# Antibody replacements against a glutaredoxin-like domain

The target was a glutaredoxin-like domain from Microbacteriaceae.

Target sequence: MTTLTLIGKPDCHLCDVASEIIDTVIAEMPDAAAENIEIVEASIQEDPALYDLWWEKIPVVLIDGELHAHWRLSADRLRSALEDAVVSDMKETR

Starting antibody Fv, each chain numbered sequentially: VH: EVQLVQSGGDLVQPGGSLRLSCAVSGFTVSSYYMTWVRQAPGRGLEWVSLIWINGKTNYADSVKGRFTISRDNSKNTLYLQMNSLRVEDTAVYYCARFYVDDEIGDYIDYWGQGTLVTVSS VL: DIQMTQSPSALSASVGDRVTITCQASQDVAIFVNWYQQKPGKAPKLLIYDADNLHTGVPSRFSGGGSGTDFTFTISSLQPEDIATYYCHQFMYSPFTFGQGTKVELK

Backbone model:
């Protein structure tokens, strides 16, 4: 299971743009690969630890807890990273 | 050549309705974010509304529930339906393209010529 | 809503003068501030995007800077054609807010 985390804040337009890119990229992936991706959304407003780490950098996208992108998200780079992460997870589960 | 040609401005009474049109040539209206920005006489710019490529919409609080942004892709035209008009809605209304790109930047690059809406008794 | 406060509201300057306009956001907007020029009777025109990048075809006498809450716009040597009102605009948070404008006039 690959975990994709989007860290943002309410009313953040760039966070909403990043969310739309994520939804589009996952919708374009094969169903078998998409089933291995969990999307988690978090808010710096609701978690002081996230605020301390990320308040200057939202929107933040993590893949399996590691920083993938901040501020602007590239669909092509995201697709490549998710494809690699899903392939790695599938190998490890067997 | 890119052109955004606006029409539909008028004098209306408070409580009235208008539909503004923005006919686009030089790019496909549904391939970009599109926006309305207004400017009251002698005043600054105020963002009004945004329509996303996927059809999502956003509105300034001052117009939410009264204004509707839409497009007709077969006519390559952006619209702003304005209902329950108030005197404070009096402004020049601009349609514009909100260009969004993850490598270049995000900005409003092409603007229509503006159309005046006057709301007066 | 994020307020964008420009200073000054108006200024008069001579040809060749350096003009500086500031814009302060009520909260952090990172680098996501653009600058627009509006001449009387015309639609606005983009000059600077993402705080400090010149838009294609904009003369090099225009520049921008800043991040977070404090932004600057500079005309290094004012020309007669630069008579206009200048607006900062943030787009990180909805609603997207403009500064109140700075009117630049010739002395």
């Amino acid at each position: 299971m690959t975990t994709l985390t989007l860290i943002g804040k309410p009313d953040c337009h760039l966070c909403d743009v990043a969310s739309e890119i994520i939804d589009t990229v996952i919708a374009e992936m094969p169903d078998a690969a998409a089933e291995n991706i969990e999307i988690v959304e978090a808010s710096i407003q609701e978690d002081p630890a996230l605020y301390d780490l990320w308040w200057e950098k939202i929107p933040v996208v993590l893949i399996d807890g590691e920083l993938h992108a901040h501020w602007r998200l590239s669909a092509d780079r995201l697709r490549s990273a998710l494809e690699d992460a899903v392939v790695s997870d599938m190998k490890e589960t067997r | 050549e890119v052109q955004l040609v606006q029409s539909g401005g008028d004098l209306v009474q408070p409580g009235g309705s208008l539909r503004l049109s923005c006919a686009v040539s030089g790019f496909t209206v549904s391939s970009y974010y599109m926006t309305w920005v207004r400017q009251a006489p002698g005043r600054g710019l105020e963002w009004v509304s945004l329509i996303w490529i996927n059809g999502k919409t956003n509105y300034a609080d001052s117009v939410k529930g009264r204004f509707t942004i839409s497009r007709d892709n077969s006519k390559n035209t952006l619209y702003l339906q304005m209902n329950s008009l108030r005197v404070e809605d009096t402004a020049v209304y601009y349609c514009a393209r909100f260009y969004v790109d993850d490598e270049i930047g995000d900005y409003i690059d092409y603007w229509g010529q503006g159309t005046l809406v006057t709301v007066s008794s | 809503d994020i307020q964008m406060t420009q200073s000054p509201s108006a200024l008069s300057a001579s040809v060749g003068d350096r003009v500086t306009i500031t814009c302060q956001a009520s909260q952090d907007v990172a680098i996501f501030v653009n600058w627009y020029q509006q001449k009387p009777g015309k639609a606005p025109k983009l000059l600077i995007y993402d705080a400090d990048n010149l838009h294609t075809g904009v003369p090099s006498r225009f520049s921008g800077g800043g991040s977070g809450t404090d932004f600057t716009f500079t005309i290094s040597s004012l020309q007669p054609e630069d008579i206009a009102t200048y607006y900062c605009h943030q787009f990180m948070y909805s609603p997207f807010t403009f500064g109140q404008g700075t009117k630049v006039e010739l002395k």

However plausible they seem, all structures and binding effects here were computed, not measured.

## Trial 1: light F91Y + Y93G

Light F91Y + Y93G, both in CDR-L3, was predicted to be harmful, so the starting design remained the reference, the best so far. Light Tyr91 still rested on target Leu14 and added a hydrogen bond to target Arg72. Glycine, however, gave up the packing of light Tyr93 against target Lys9 and Cys12, and light Ser94 lost its backbone hydrogen bond to target Asp11. A looser loop may have outweighed the new bond.

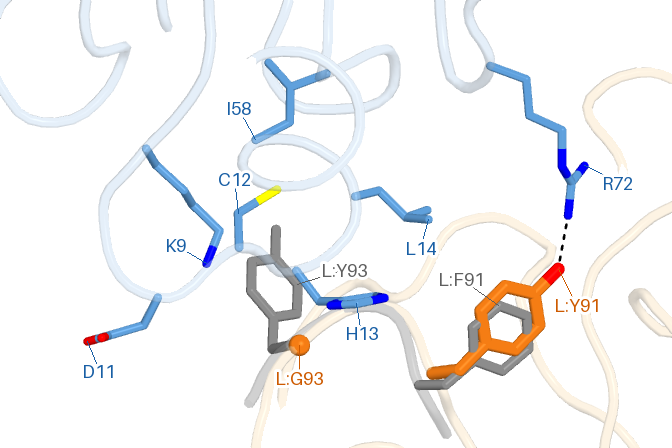
Light F91Y + Y93G near target Lys9, Cys12, Leu14 and Arg72, with old side chains gray, new ones orange and target residues blue. In every panel, a dashed line is a polar contact in that particular model; the text goes by what most predictions agree on, which may be fewer bonds.

## Trial 2: light F32L + D50S

By the score, light F32L + D50S was far inferior to the reference. Light Phe32 in CDR-L1 had lain against target Leu14, Trp71 and Arg72, while light Asp50 in CDR-L2 formed a salt bridge with that same arginine. With both ring and charge gone, the antibody could not be placed reliably.

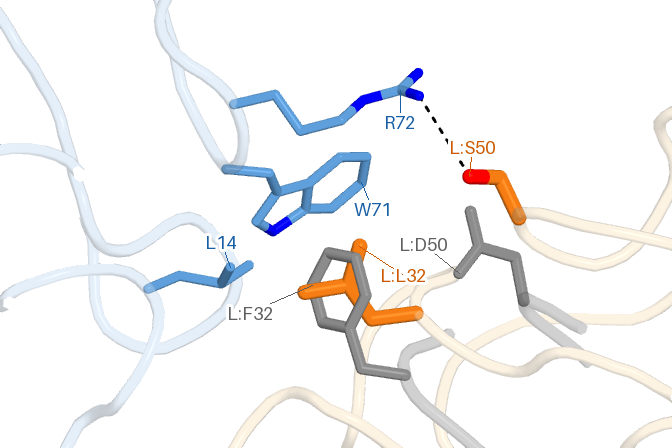
Light F32L + D50S with target Leu14, Trp71 and Arg72.

## Trial 3: heavy D102L + light D28E

Heavy D102L + light D28E was inferior by the score. In CDR-H3, heavy Asp102 had touched target Ser74, whereas leucine reached target Val17, Ile21, Arg72 and Leu73. Light Glu28 in CDR-L1 met target Trp55 as the aspartate had. The broader hydrophobic contact looked attractive, so the contacts did not explain the decline.

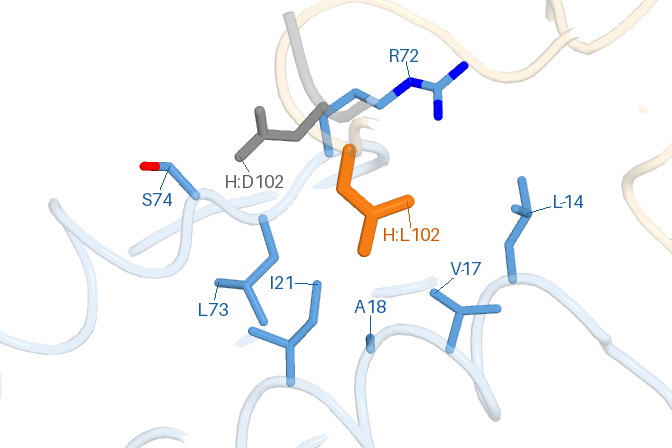
Heavy D102L among target Val17, Ile21, Arg72, Leu73 and Ser74.

## Trial 4: light A30V + F32W

Enlarging two CDR-L1 residues through light A30V + F32W was predicted to be harmful. Both kept their target partners: Trp71 for the valine, and Leu14, Trp71 and Arg72 for the tryptophan. Elsewhere, CDR-H3 gained contacts, but heavy Trp52 came off target His13 and light Phe91 off target Leu14. The added bulk may have shifted how the antibody sat.

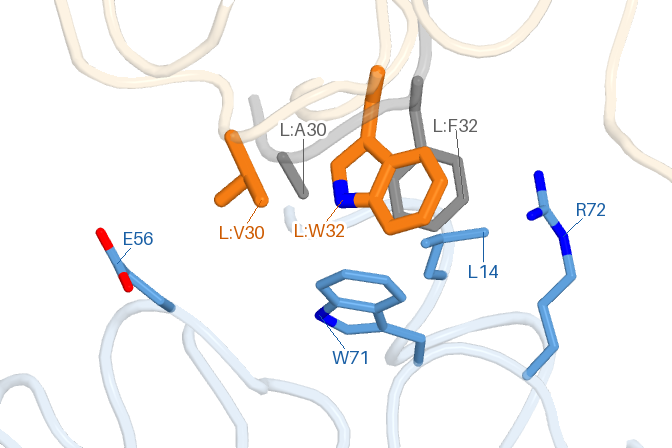
Light A30V + F32W beside target Leu14, Trp71 and Arg72.

## Trial 5: heavy N54R

In CDR-H2, heavy N54R was inferior to the reference by the score. The asparagine's hydrogen bond to target Glu20, on a helix, gave way to packing and a salt bridge. Pairing those charges perhaps failed to repay the cost of ordering and desolvating a long arginine in this setting.

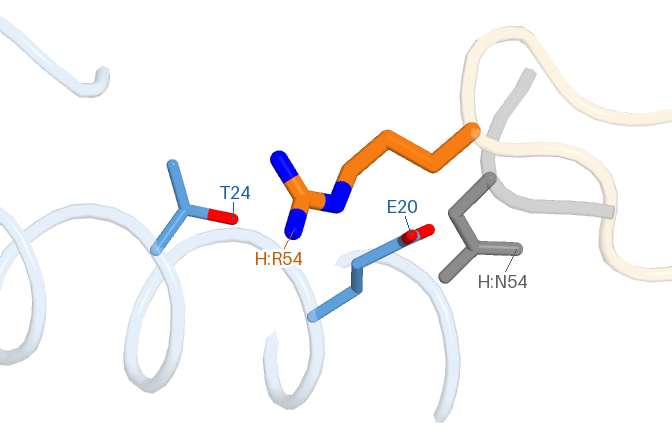
Heavy N54R beside target Glu20 and Thr24.

## Trial 6: heavy D106G

The single replacement heavy D106G was predicted to be very harmful. Heavy Asp106 in CDR-H3 had formed a salt bridge with target Arg72, and with glycine no trustworthy bound arrangement emerged. The charge pair was probably central, although glycine could also have unsettled the loop.

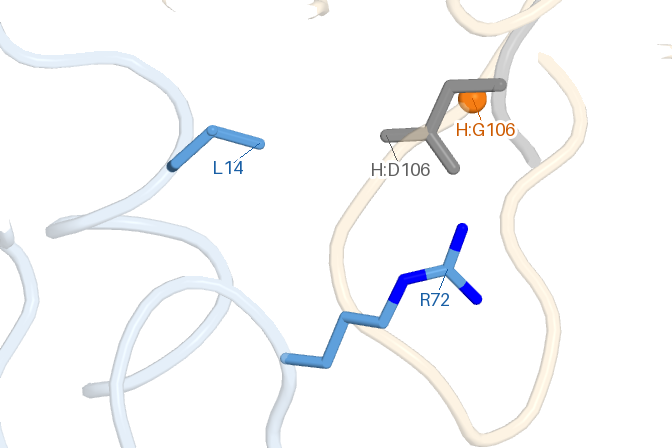
Heavy D106G with target Leu14 and Arg72.

## Trial 7: light Y93H

Light Y93H came out inferior by the score. Where tyrosine had packed against target Lys9 and Cys12, histidine only grazed that stretch, and light Phe91 lost touch with target Leu14. The smaller, more polar ring apparently covered this target loop less well.

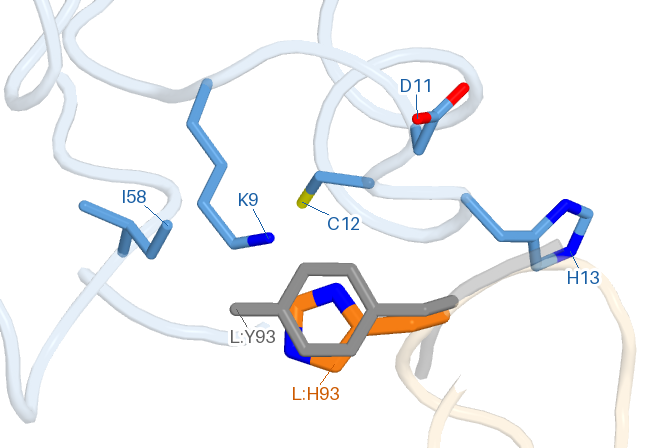
Light Y93H near target Lys9, Asp11, Cys12 and His13.

## Trial 8: light F32I

On its own, light F32I was predicted to be very harmful. The phenylalanine had spanned target Leu14, Trp71 and Arg72, but isoleucine yielded no dependable model of the complex. Hydrophobicity alone thus seemed insufficient. A flat ring can lie against tryptophan and arginine in a way that a branched side chain cannot.

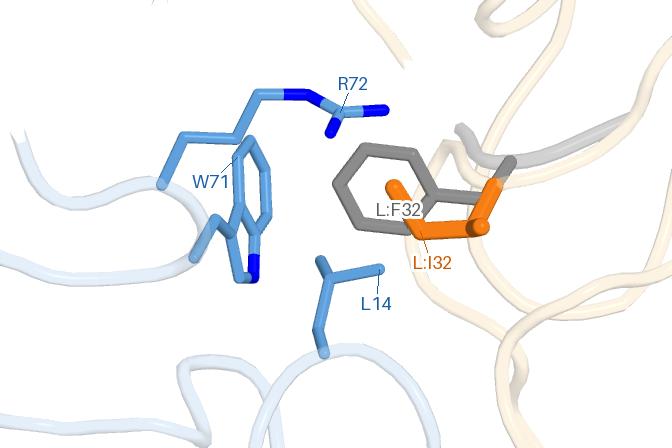
Light F32I with target Leu14, Trp71 and Arg72.

## Trial 9: heavy F98Y

Heavy F98Y, in CDR-H3, was predicted to be helpful and entered the reference. Neither ring made lasting contact with the target. Light Met92, however, gained packing and a backbone hydrogen bond with target Leu14. The added hydroxyl may have acted indirectly, by adjusting how the heavy and light loops sat together.

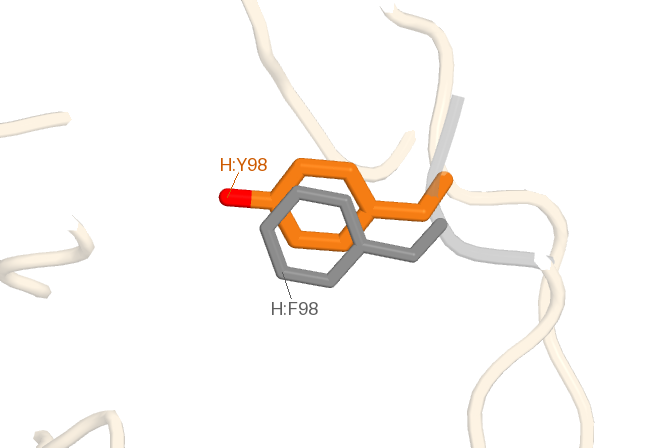
Heavy F98Y, with no target residue near enough to be drawn.

## Trial 10: heavy W52F + I53L

Superior by the score, heavy W52F + I53L was carried forward alongside heavy F98Y. In CDR-H2, the smaller Phe52 kept the tryptophan's contacts with target His13, Asp16, Val17 and Glu20. Heavy Ile53 had lacked a stable partner, whereas leucine packed against target Glu20 and hydrogen-bonded to it through the backbone.

Heavy Tyr33 in CDR-H1 also joined in, touching target His13 and Val17 and hydrogen-bonding to Glu20. The heavy loops seemed to fit the helix more closely, though neither replacement could be credited alone.

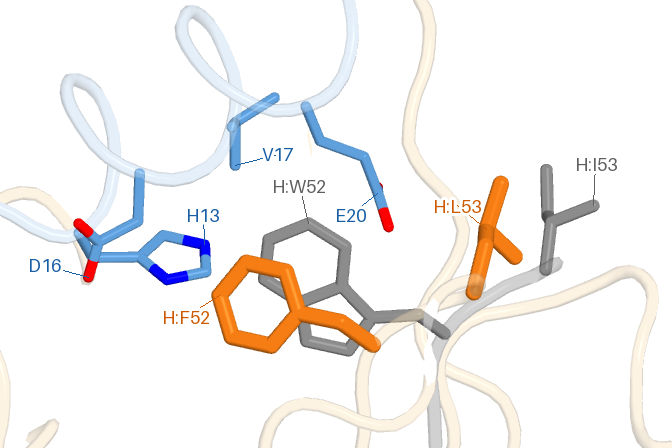
Heavy W52F + I53L against target His13, Asp16, Val17 and Glu20.

## Trial 11: light M92K

Light M92K was predicted to be harmless, but brought no gain and was not kept. The side-chain contact moved from target Ile58 to Leu14, and heavy Tyr33 slipped off target His13. The backbone hydrogen bonds from this CDR-L3 position to target His13 and Leu14 survived, which probably explained the tolerance.

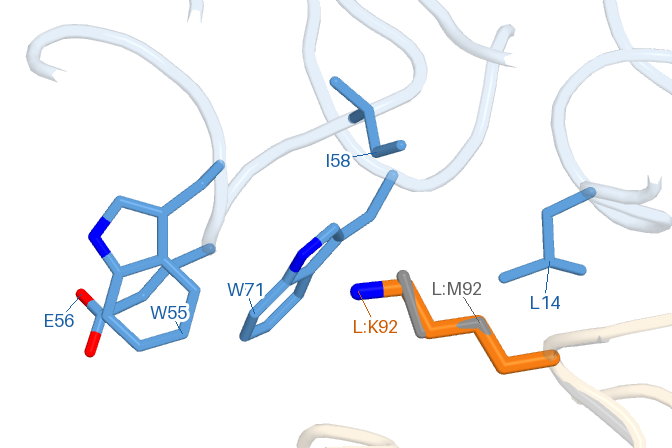
Light M92K near target Leu14, Glu56 and Ile58.

## Trial 12: heavy N54R

Tried on the updated reference, heavy N54R was predicted to be harmless, though it was not adopted. Heavy Asn54 now held target Glu20 through both backbone and side chain. Arginine lost the side-chain hydrogen bond but kept the backbone one and reached target Asp23, while heavy Tyr33 lost some packing. That backbone bond may have made the position more forgiving than in trial 5.

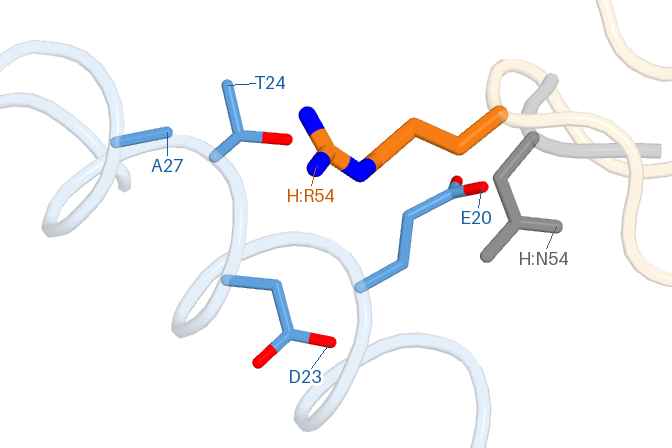
Heavy N54R beside target Glu20 and Asp23.

## Trial 13: heavy G105Y + light F32I

Heavy G105Y + light F32I was far inferior by the score. Heavy Gly105 in CDR-H3 had only brushed target Arg72, while light Phe32 had covered target Leu14, Trp71 and Arg72. The new complex was too uncertain to interpret. Light F32I had done similar damage alone, so the tyrosine offered no rescue, and its own effect remained unknown.

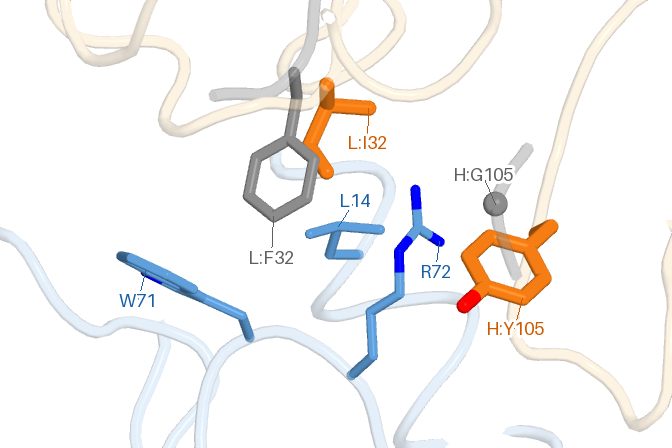
Heavy G105Y + light F32I with target Leu14, Trp71 and Arg72.

## Trial 14: heavy F52D + D106V

Together, heavy F52D + D106V were predicted to be very harmful, and they left no credible binding geometry. The first put a negative charge where a ring had faced the target's acidic Asp16 and Glu20. The second removed the salt bridge to target Arg72, as in trial 6. Either might have been enough.

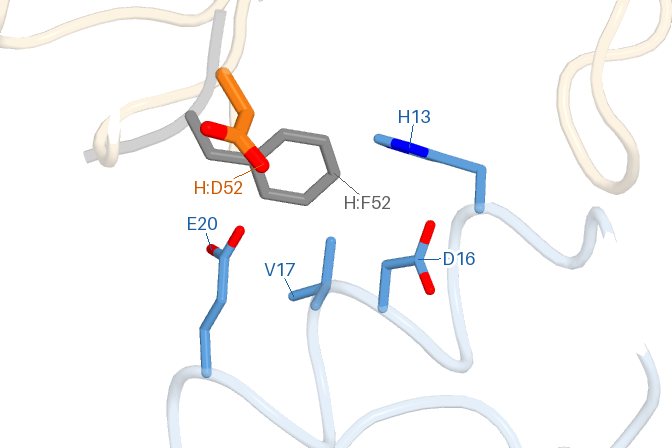
Heavy F52D with target His13, Asp16, Val17 and Glu20.

## Trial 15: light Y93F

Light Y93F was about level by the score, and the reference kept its tyrosine. Phenylalanine made the same contacts with target Lys9 and Cys12. Set beside the histidine result, this suggested that the six-membered ring mattered and the hydroxyl was dispensable.

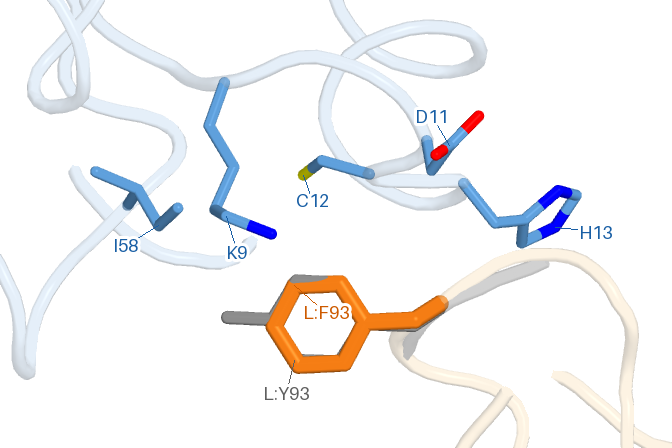
Light Y93F near target Lys9 and Cys12.

## Trial 16: heavy L50N

The CDR-H2 replacement heavy L50N was predicted to be harmful. Leucine and asparagine both only skimmed target His13, but heavy Lys56 lost its contact with target Asp16. Leucine may have given the loop hydrophobic support that a polar amide could not.

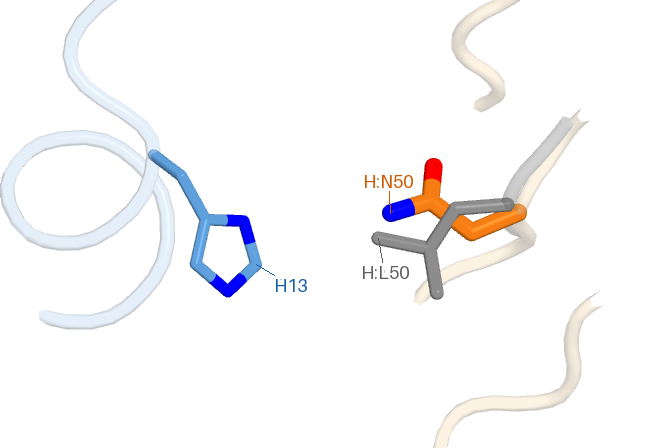
Heavy L50N near target His13.

## Trial 17: heavy D102Q

Heavy D102Q was predicted to be harmless, and the reference stayed unchanged. The aspartate had touched and hydrogen-bonded to target Ser74. Glutamine instead lay against target Ile21, Arg72 and Leu73 and bonded to the Leu73 backbone, apparently an even exchange.

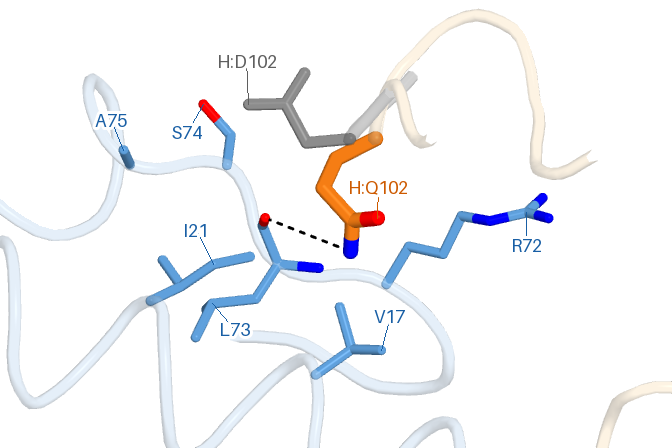
Heavy D102Q among target Ile21, Arg72, Leu73 and Ser74.

## The final design: heavy W52F + I53L + F98Y

The best design carried heavy W52F + I53L + F98Y with an unchanged light chain. It was far superior to the start by the score, and its interface was modelled with confidence.

Final sequence: VH: EVQLVQSGGDLVQPGGSLRLSCAVSGFTVSSYYMTWVRQAPGRGLEWVSLIFLNGKTNYADSVKGRFTISRDNSKNTLYLQMNSLRVEDTAVYYCARYYVDDEIGDYIDYWGQGTLVTVSS VL: DIQMTQSPSALSASVGDRVTITCQASQDVAIFVNWYQQKPGKAPKLLIYDADNLHTGVPSRFSGGGSGTDFTFTISSLQPEDIATYYCHQFMYSPFTFGQGTKVELK

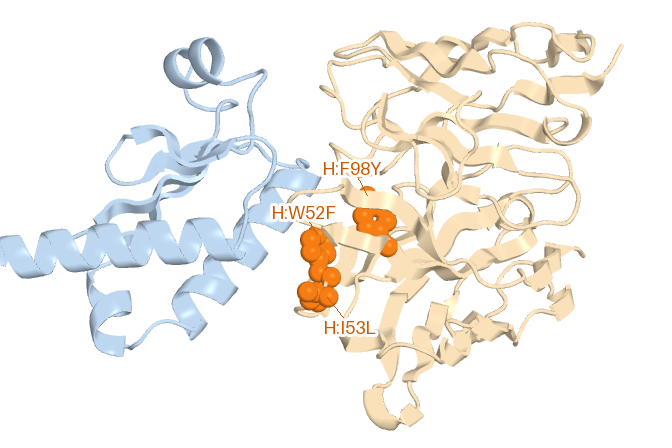
The whole complex, with the target pale blue, the antibody pale orange and the side chains of heavy W52F + I53L + F98Y as orange spheres.

## What this target wanted

The predictions favored acids and a ring around target Arg72: heavy Asp106 and light Asp50 for salt bridges, and light Phe32 reaching across to target Leu14 and Trp71. Along the helix from target His13 to Glu20, they favored aromatic heavy Phe52 paired with Leu53, with heavy Tyr33, Asn54 and the CDR-H2 backbone hydrogen-bonding to Glu20. Behind the contacts, they preferred tyrosine at heavy 98 and hydrophobic leucine at heavy 50.

From target Lys9 to Leu14, the favored arrangement was backbone pairing by light residues 92 and 94, with tyrosine or phenylalanine at light 93. Lysine at light 92 and glutamine at heavy 102 were tolerated.

The changes most worth avoiding were loss of heavy Asp106 and an aliphatic residue at light 32, since every large predicted loss included one of them. The predictions also discouraged shrinking light 93 and enlarging light 30 and 32 together.